Interviewer: The starting design is an antibody Fv against the peptidase S59 domain of Dictyostelium discoideum Nup98-Nup96.

Target: RDGYQCVPSIKELSKKTDKELSSVQGFTISRDGCGSIYFPGSTNLVALDLDDIVDIEPREVSVYKDEETKPEIGYGLNRDAVVTLENCWPKNKNGEVVKEDGTILDKYENALKKVSAKSDCGFVSYSRSNGTWVFTVKHF

Starting Fv: VH: QVQLQESGAGLVKPSETLSLTCGVAGGSGFFSAFSWIRQPPGKGLEWIGEINVRGSASYNPSLKSRVTISVDTSKSQFSLKLSSVTAADTAVYYCAREYFLLDNILALEYWGQGTLVTVSS VL: DIQMTQSPSILSASVGDRVTITCRASQSIDGYLAWYQQKPGKAPTLVIYDADRLASGVPSRFSGTESGTEFTLTISSLQPDDFATYYCQQNYDDPLTFGQGTKLEIK

Co-folded model of the target and the binder:
Amino acid sequence: RDGYQCVPSIKELSKKTDKELSSVQGFTISRDGCGSIYFPGSTNLVALDLDDIVDIEPREVSVYKDEETKPEIGYGLNRDAVVTLENCWPKNKNGEVVKEDGTILDKYENALKKVSAKSDCGFVSYSRSNGTWVFTVKHF
Amino acid sequence: QVQLQESGAGLVKPSETLSLTCGVAGGSGFFSAFSWIRQPPGKGLEWIGEINVRGSASYNPSLKSRVTISVDTSKSQFSLKLSSVTAADTAVYYCAREYFLLDNILALEYWGQGTLVTVSS
Amino acid sequence: DIQMTQSPSILSASVGDRVTITCRASQSIDGYLAWYQQKPGKAPTLVIYDADRLASGVPSRFSGTESGTEFTLTISSLQPDDFATYYCQQNYDDPLTFGQGTKLEIK
Repeated sequence: RDGYQCVPSIKELSKKTDKELSSVQGFTISRDGCGSIYFPGSTNLVALDLDDIVDIEPREVSVYKDEETKPEIGYGLNRDAVVTLENCWPKNKNGEVVKEDGTILDKYENALKKVSAKSDCGFVSYSRSNGTWVFTVKHF
Repeated sequence: QVQLQESGAGLVKPSETLSLTCGVAGGSGFFSAFSWIRQPPGKGLEWIGEINVRGSASYNPSLKSRVTISVDTSKSQFSLKLSSVTAADTAVYYCAREYFLLDNILALEYWGQGTLVTVSS
Repeated sequence: DIQMTQSPSILSASVGDRVTITCRASQSIDGYLAWYQQKPGKAPTLVIYDADRLASGVPSRFSGTESGTEFTLTISSLQPDDFATYYCQQNYDDPLTFGQGTKLEIK
């Protein structure tokens, strides 16, 4: 899919045997301008259709949109990961993006922490220089 | 357009379990949470608890021993069970979506129409 | 638990009046406060979130303010559609709690 990238790249993955695909180290999938999902350690990618499983959107993420296709916790991509979402900024009353340090960003960062906790995610960081929100998940 | 609708029995006998389901239309995001709120006739609002799309719930401590909230995302539904009911549990029960505005702060923006549950012999 | 105390419990006013409803939190809630309007037999609807921001579709005659632990909802020129019960609600910490309500009645 356009705008998505992997590490290892799709080209590199296509050259791997099923045995090699069963234990891919540090697999990362990203979408330009939206964010990324990093899967620490070994990930089994055998028979996975990444285009059907992963959606990274502005300020949103989905892994296994169809619950019927979601594997058990710990299998496939339903495992621990580090999610990075880019360009996360609040808006003022006029719908204008607010990037200046101050009380609006103070409240926004606290809201991201609350949302992380409510969603069973671990808040890692929020960068006020570029609007980058990083959090961990134990599964999807 | 997000819409919520409560359904379930309107009459429950004392000591039995109140059971309600909320149907959700208009999709949910990874950060969505759903709440149950109740309002006894002529009285104020009481938050019962909430659940996220991955099935993790939190409850009002005053009700925690009797309440279970669950979610079935494949059916776009979440539910409430309140055990060992008494006349004090007679109320209008609302489901609501706790909406994270990624641009702004949380609020209960979407509410169901409410359903009256009467606890009576 | 964070207690939310509203005043007054009942407010009588005429069309065109400026009215103010007050809500006090038992502790700091960092502006995580919403106001809801509820008409008889209907679900509450969101009026104000984040203490001072209007919800979508809410007329500009509604406004909210915050000073410390005290919050206000103001209607600058009361209209017939505004007669309802109003609730404040904190979203700072669980359990989420509401004020006891203010019934705004026609004089």

How does it sit?

Designer: All structures and outcomes here are computed, not measured. H: and L: mark the binder's heavy and light chains, each numbered sequentially; target residues have no prefix.

H:Phe30, H:Phe31 and H:Phe100 cover a hydrophobic surface including Val61, Val115, Trp133 and Phe135. H:Glu50 and H:Glu98 form salt bridges with Lys118, H:Asn52 and H:Arg54 hydrogen-bond to nearby backbone, and L:Tyr32 and L:Tyr92 lie against Lys114.

Interviewer: Would H:Leu101Thr + H:Leu102Asp + L:Tyr92Asp help or hurt the interaction?

Designer: Help, the prediction says. Neither leucine had a steady contact, whereas H:Thr101 makes a backbone hydrogen bond to Arg59 and H:Asp102 grazes it. L:Asp92 keeps the backbone bond to Lys114 and adds a salt bridge. Polar groups plausibly suit these basic residues. All three carry forward into the template, our best design so far.

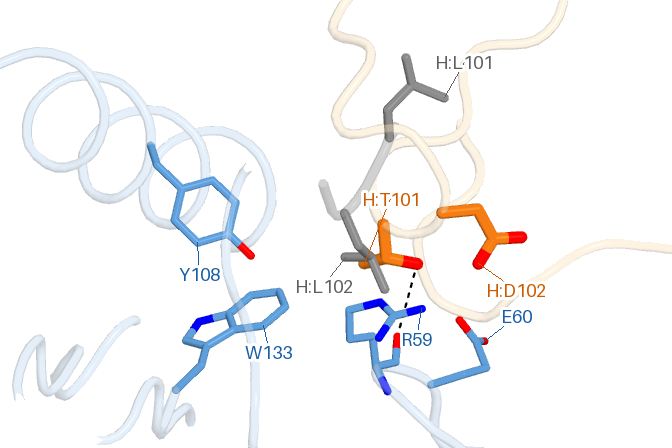
H:Leu101Thr + H:Leu102Asp near Arg59 and Trp133, with old side chains gray, new ones orange and target residues blue. Throughout, dashed lines are the polar contacts of just the one model drawn; the discussion ignores those that don't recur across predictions.

Interviewer: I only have budget for variants that improve binding. Does H:Thr101Asp + L:Tyr32Phe qualify?

Designer: It doesn't; predicted binding is flat, so the template stays. H:Asp101 retains the backbone bond to Arg59. L:Phe32 gives up the tyrosine's hydrogen bonds but rests on Asn110, Ala111 and Lys114, suggesting the hydroxyl is dispensable.

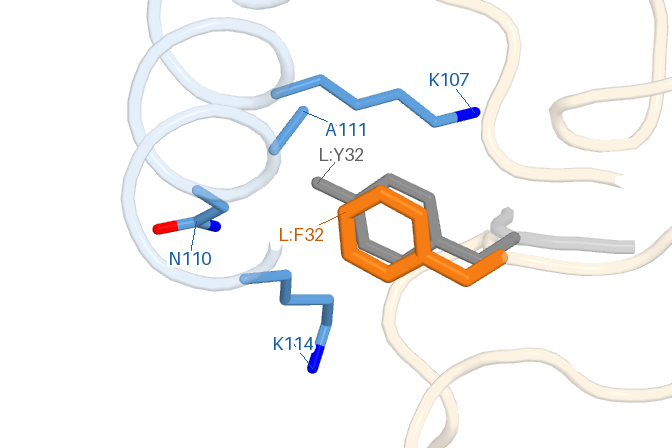
L:Tyr32Phe beside Asn110, Ala111 and Lys114.

Interviewer: Tell me whether H:Asn104Pro + L:Tyr32Trp + L:Asp92Tyr binds better or worse than the template.

Designer: Neither; modelled binding looks about equal. The L:Tyr32 hydrogen bonds and the Lys114 salt bridge go, while H:Pro104 reaches Ala111 as well as Tyr108. New packing may offset the polar losses.

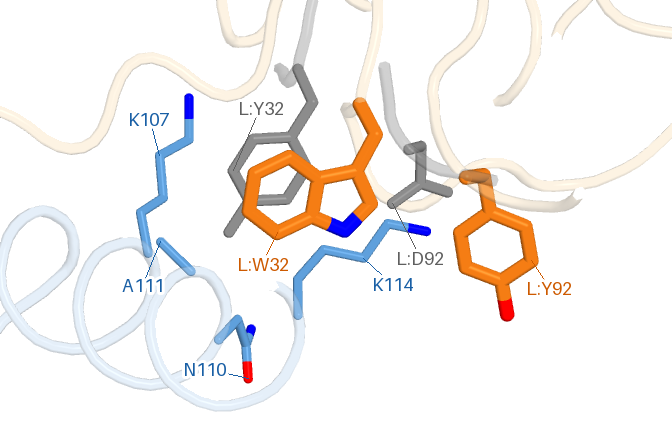
L:Tyr32Trp + L:Asp92Tyr near Asn110 and Lys114.

Interviewer: Should H:Phe31Leu + H:Glu98Trp + L:Arg53Leu go into the affinity-maturation round?

Designer: No; it is predicted to undermine binding. The smaller H:Leu31 misses Leu85 and Phe135, H:Trp98 replaces a Lys118 salt bridge with packing, and L:Leu53 cannot hydrogen-bond to the Lys91 backbone. Any of these could contribute.

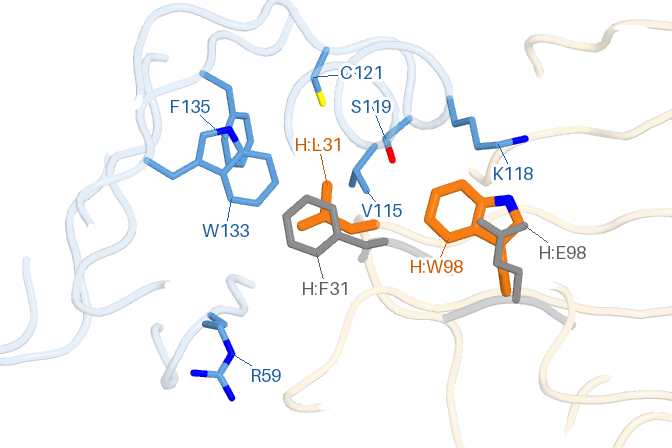
H:Phe31Leu + H:Glu98Trp among Val115, Lys118 and Phe135.

Interviewer: Is H:Phe100Val + L:Asp52Tyr + L:Arg53His worth pursuing?

Designer: No, it binds worse in the model. H:Val100 keeps Val115 but falls short of Tyr108, Ala111 and Leu112. The light chain loses its Lys93 salt bridge and Lys91 backbone bond, so both hydrophobic and polar losses may matter.

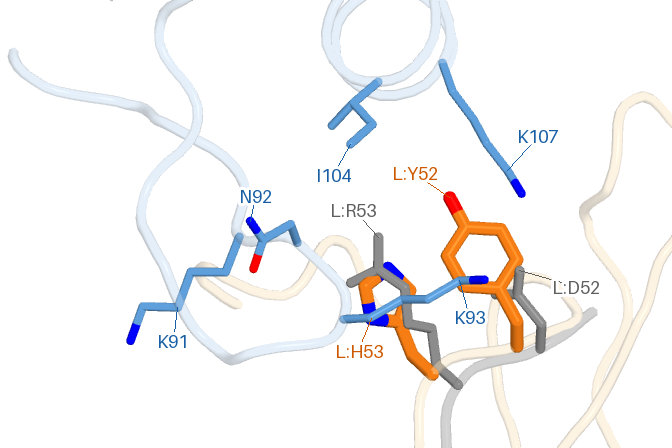
L:Asp52Tyr + L:Arg53His beside Lys91, Asn92 and Lys93.

Interviewer: Would H:Gly29Tyr + H:Asn104Pro + H:Leu108Pro help or hurt?

Designer: Hurt, by prediction. H:Tyr29 gains packing against Glu60 and H:Pro104 against Ala111, while H:108 stays off the target, so their own contacts don't explain it. Losing a glycine and adding prolines may distort the loops; H:Tyr99 does lose its bond to Glu60.

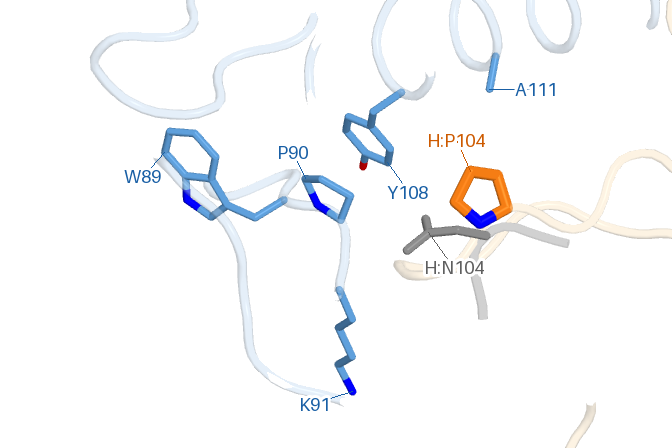
H:Asn104Pro near Tyr108 and Ala111.

Interviewer: Does H:Asn52Gln + L:Gly31Asp + L:Asp50Arg qualify for my budget?

Designer: It doesn't; computed binding goes down. The longer H:Gln52 loses the hydrogen bond to the Lys118 backbone, and the H:Glu50 salt bridge goes too. L:Asp31 pairs with Lys107 and L:Arg50 bonds to that lysine's backbone, apparently without compensating.

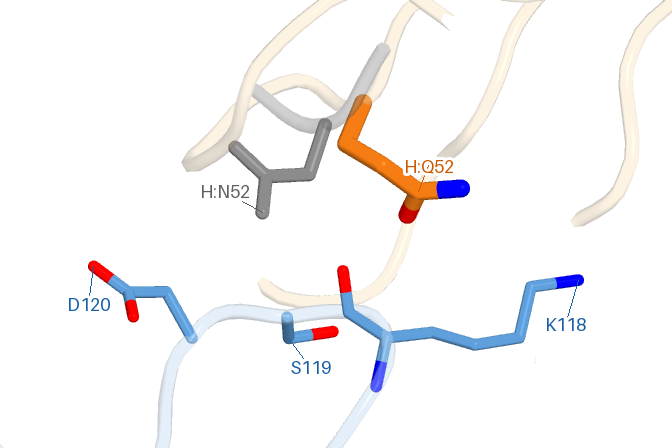
H:Asn52Gln beside Lys118, Ser119 and Asp120.

Interviewer: Does H:Asn52Arg + H:Glu98Asp + H:Thr101Tyr leave binding better or worse?

Designer: Slightly worse, as modelled. H:Arg52 puts positive charge beside Lys118, the shorter H:Asp98 no longer reaches that lysine, and H:Tyr101 only brushes Arg59. The H:Glu50 bridge also breaks, so the penalty is milder than the contacts suggest.

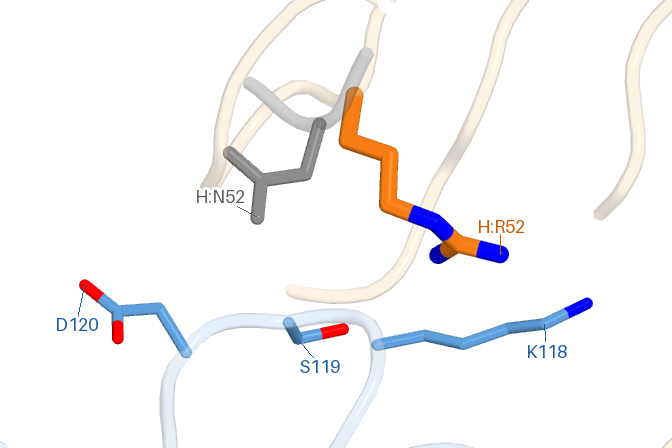
H:Asn52Arg beside Lys118, Ser119 and Asp120.

Interviewer: Should H:Phe31Tyr + H:Thr101Tyr + L:Arg53Thr go into maturation?

Designer: No; predicted binding is far worse. H:Tyr31 bonds to the Arg59 backbone but leaves Leu85, and H:Tyr101 moves onto Leu112, Val115 and Trp133. The tyrosines may crowd this hydrophobic patch or bury their hydroxyls poorly. L:Thr53 also lets go of the Lys91 to Lys93 loop.

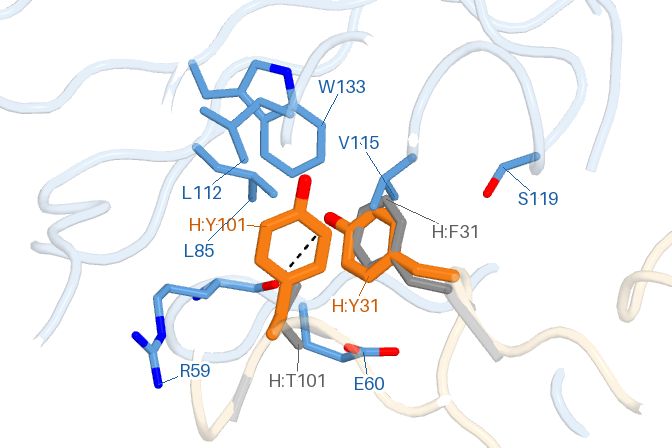
H:Phe31Tyr + H:Thr101Tyr among Arg59, Leu85, Val115 and Trp133.

Interviewer: Is H:Asp103Thr + L:Arg53Tyr + L:Asp94Asn worth pursuing?

Designer: Yes, it is predicted to bind better and becomes the template. L:Tyr53 lies against Asn92 and Lys93 without the arginine's bond to Lys91. Neither H:103 nor L:94 holds a steady contact before or after, so the contacts leave this gain unexplained.

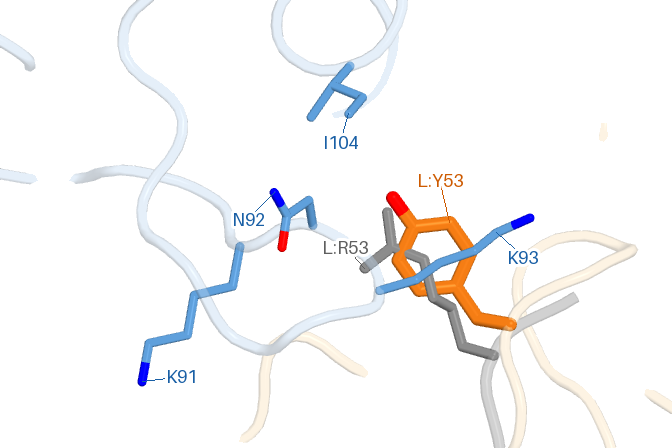
L:Arg53Tyr beside Lys91, Asn92 and Lys93.

Interviewer: Would L:Asp30Ser + L:Tyr32Phe help or hurt?

Designer: Neither, really, in the prediction. L:30 stays at the fringe near Lys107. L:Phe32 trades hydrogen bonds to Lys107 and Asn110 for contact with Ala111, seemingly an even exchange.

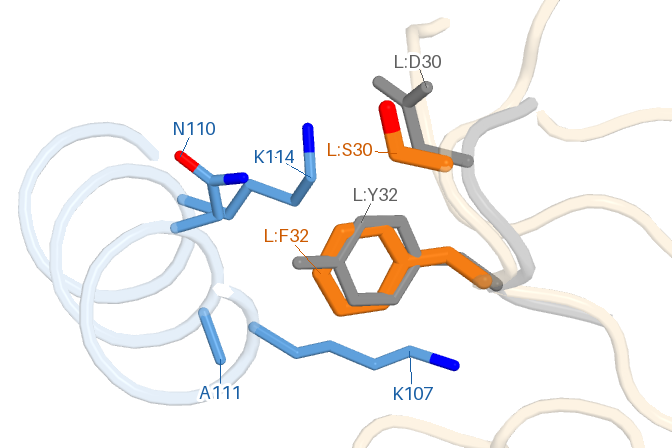
L:Asp30Ser + L:Tyr32Phe near Lys107, Asn110 and Ala111.

Interviewer: Does H:Ala33Ile + L:Tyr32Phe earn a place in the budget?

Designer: It does; computed binding goes up, and both join the template. L:Phe32 makes the same exchange as before, while H:Ile33 offers Lys118 more hydrocarbon surface than alanine did. Earlier L:Phe32 variants were neutral, which hints at the isoleucine, though no variant isolates it.

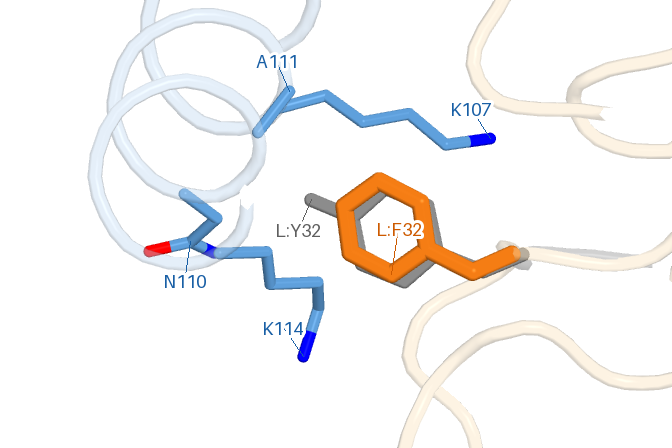
L:Tyr32Phe beside Lys107, Asn110, Ala111 and Lys114.

Interviewer: Is H:Gly29Lys + H:Phe31Asn + H:Arg54Tyr better or worse than that template?

Designer: Far worse, by prediction. H:Asn31 bonds to Ser119 but abandons Leu85, Trp133 and Phe135, probably leaving the hydrophobic patch underfilled. H:Tyr54 keeps the bond to the His139 backbone but loses those to Ser119 and Asp120. H:Lys29 merely skims Glu67.

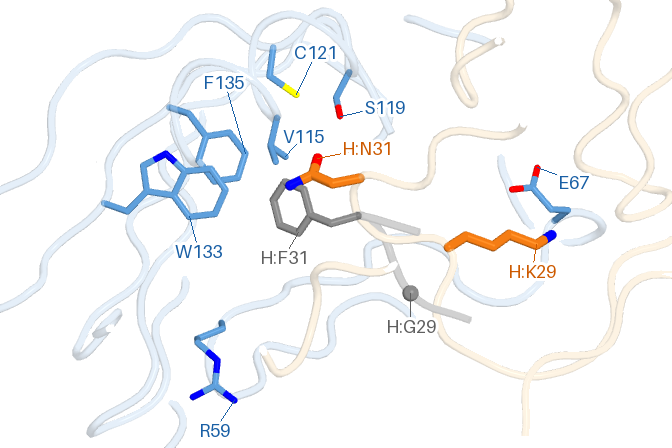
H:Gly29Lys + H:Phe31Asn near Glu67, Ser119 and Trp133.

Interviewer: Should H:Phe100Tyr + H:Asn104Val + L:Phe32Trp go into maturation?

Designer: No; it weakens modelled binding. H:Tyr100 retains only Val115, while H:Val104 takes over Tyr108 and Ala111, perhaps a poor substitute for the phenyl ring. L:Trp32 touches the same residues as phenylalanine.

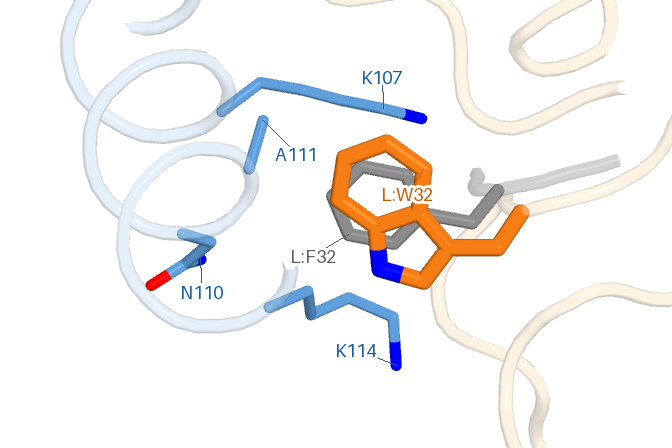
L:Phe32Trp beside Lys107, Asn110, Ala111 and Lys114.

Interviewer: Is H:Phe31Glu + L:Asp30Arg + L:Phe32Asp worth pursuing?

Designer: No, it is expected to bind far worse. H:Glu31 loses Leu85 and Phe135 and sets a charge against Val115 and Trp133, where shedding water is probably costly. L:Asp32 swaps the ring's packing for a Lys114 salt bridge, while L:Arg30 brings like charge near that lysine.

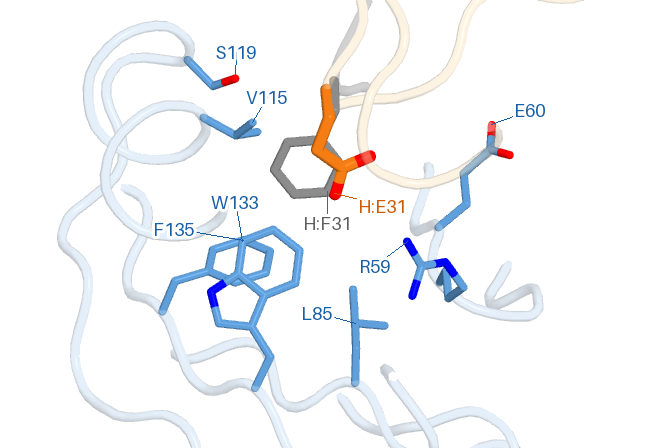
H:Phe31Glu among Leu85, Val115, Trp133 and Phe135.

Interviewer: Would H:Thr101Tyr + L:Phe32Trp + L:Asp92Tyr help or hurt?

Designer: Hurt, the model says. H:101 loses Trp133, L:32 loses Lys107, and L:92 loses its Lys114 salt bridge. The same light-chain residues were tolerated alongside H:Pro104, so the cost may depend on H:Tyr101 or the surrounding sequence.

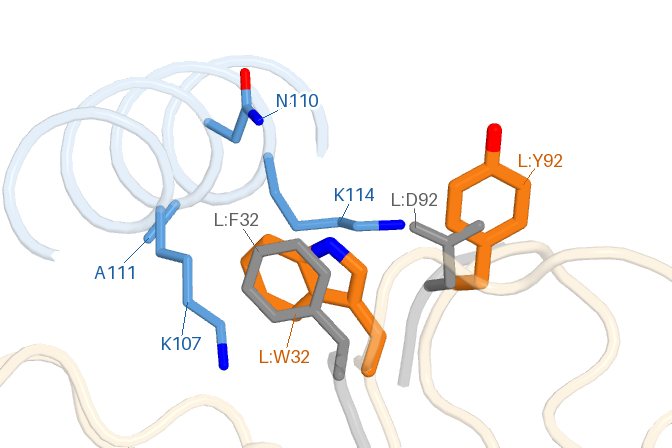
L:Phe32Trp + L:Asp92Tyr near Lys107 and Lys114.

Interviewer: Does H:Tyr99Gly + H:Thr101Asn qualify for the budget?

Designer: It doesn't; predicted binding drops. H:Gly99 loses the hydrogen bond to Glu60. H:Asn101 picks up Glu60 but leaves Arg59 and Trp133. Glycine may also loosen the loop, since H:Phe100 slips off Tyr108.

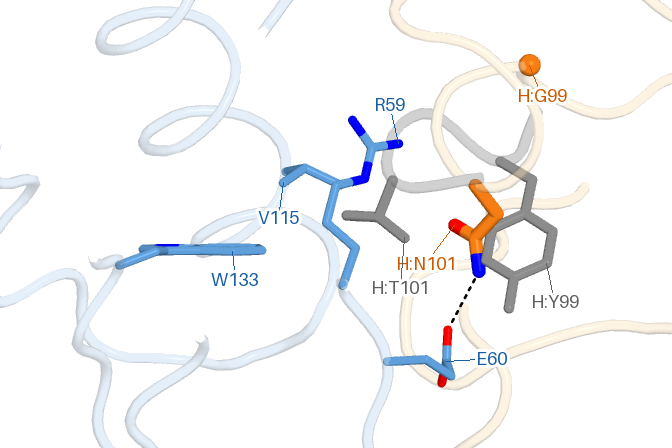
H:Tyr99Gly + H:Thr101Asn near Arg59, Glu60 and Trp133.

Interviewer: Tell me whether H:Ile33Val + H:Tyr99Asp + L:Tyr53Arg is better or worse.

Designer: Neither; computed binding is about level. H:Val33 still meets Lys118, and L:Arg53 regains the Lys91 backbone bond. H:Asp99 loses Glu60, suggesting that bond is not essential.

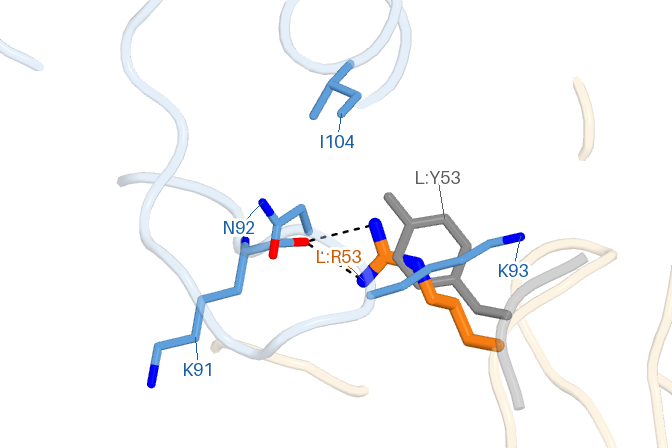
L:Tyr53Arg beside Lys91, Asn92 and Lys93.

Interviewer: Should H:Thr101Ser + H:Leu106Gly + L:Tyr53Arg go into maturation?

Designer: No; it lowers predicted binding. H:Ser101 loses Trp133 and the Arg59 bond, and H:Gly106 has no side chain to cover Ala111 and Lys114. L:Arg53 bonds to the Lys91 and Asn92 backbone, apparently too little to make up for the trimmed loop.

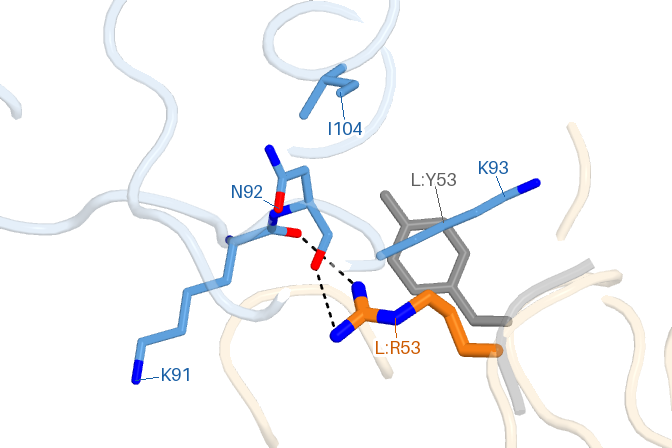
L:Tyr53Arg near Lys91, Asn92 and Lys93.

Interviewer: Which design comes out best overall?

Designer: The template carrying H:Ala33Ile + H:Leu101Thr + H:Leu102Asp + H:Asp103Thr + L:Tyr32Phe + L:Arg53Tyr + L:Tyr92Asp + L:Asp94Asn. Its predicted binding is far better than the start's, with a confidently modelled interface.

Its sequence: VH: QVQLQESGAGLVKPSETLSLTCGVAGGSGFFSIFSWIRQPPGKGLEWIGEINVRGSASYNPSLKSRVTISVDTSKSQFSLKLSSVTAADTAVYYCAREYFTDTNILALEYWGQGTLVTVSS VL: DIQMTQSPSILSASVGDRVTITCRASQSIDGFLAWYQQKPGKAPTLVIYDADYLASGVPSRFSGTESGTEFTLTISSLQPDDFATYYCQQNDDNPLTFGQGTKLEIK

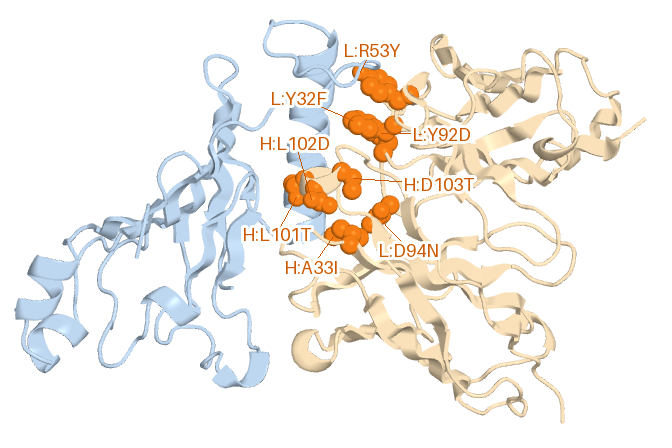
The final complex, with the target pale blue, the binder pale orange and side chains that differ from the start as orange spheres.

Interviewer: What does this target want from a binder?

Designer: The predictions favor phenylalanines at H:31 and H:100 on the hydrophobic patch around Val115, flanked by H:Phe30, H:Thr101 and H:Leu106. They favor acidic partners for the lysines: H:Glu50 and H:Glu98 for Lys118, L:Asp92 for Lys114 and L:Asp52 for Lys93. H:Asn52 and H:Arg54 supply hydrogen bonds to target backbone, a branched hydrophobic residue suits H:33, and phenylalanine or tyrosine suits L:32.

Because mutations came in groups, each preference is an inference. The clearest warning is against replacing H:Phe31, where every variant with a more polar residue is predicted to be far worse. The predictions also discourage disturbing the partners of Lys118, placing arginine at H:52 or L:30 beside target lysines, and cutting H:Tyr99 or H:Leu106 back to glycine.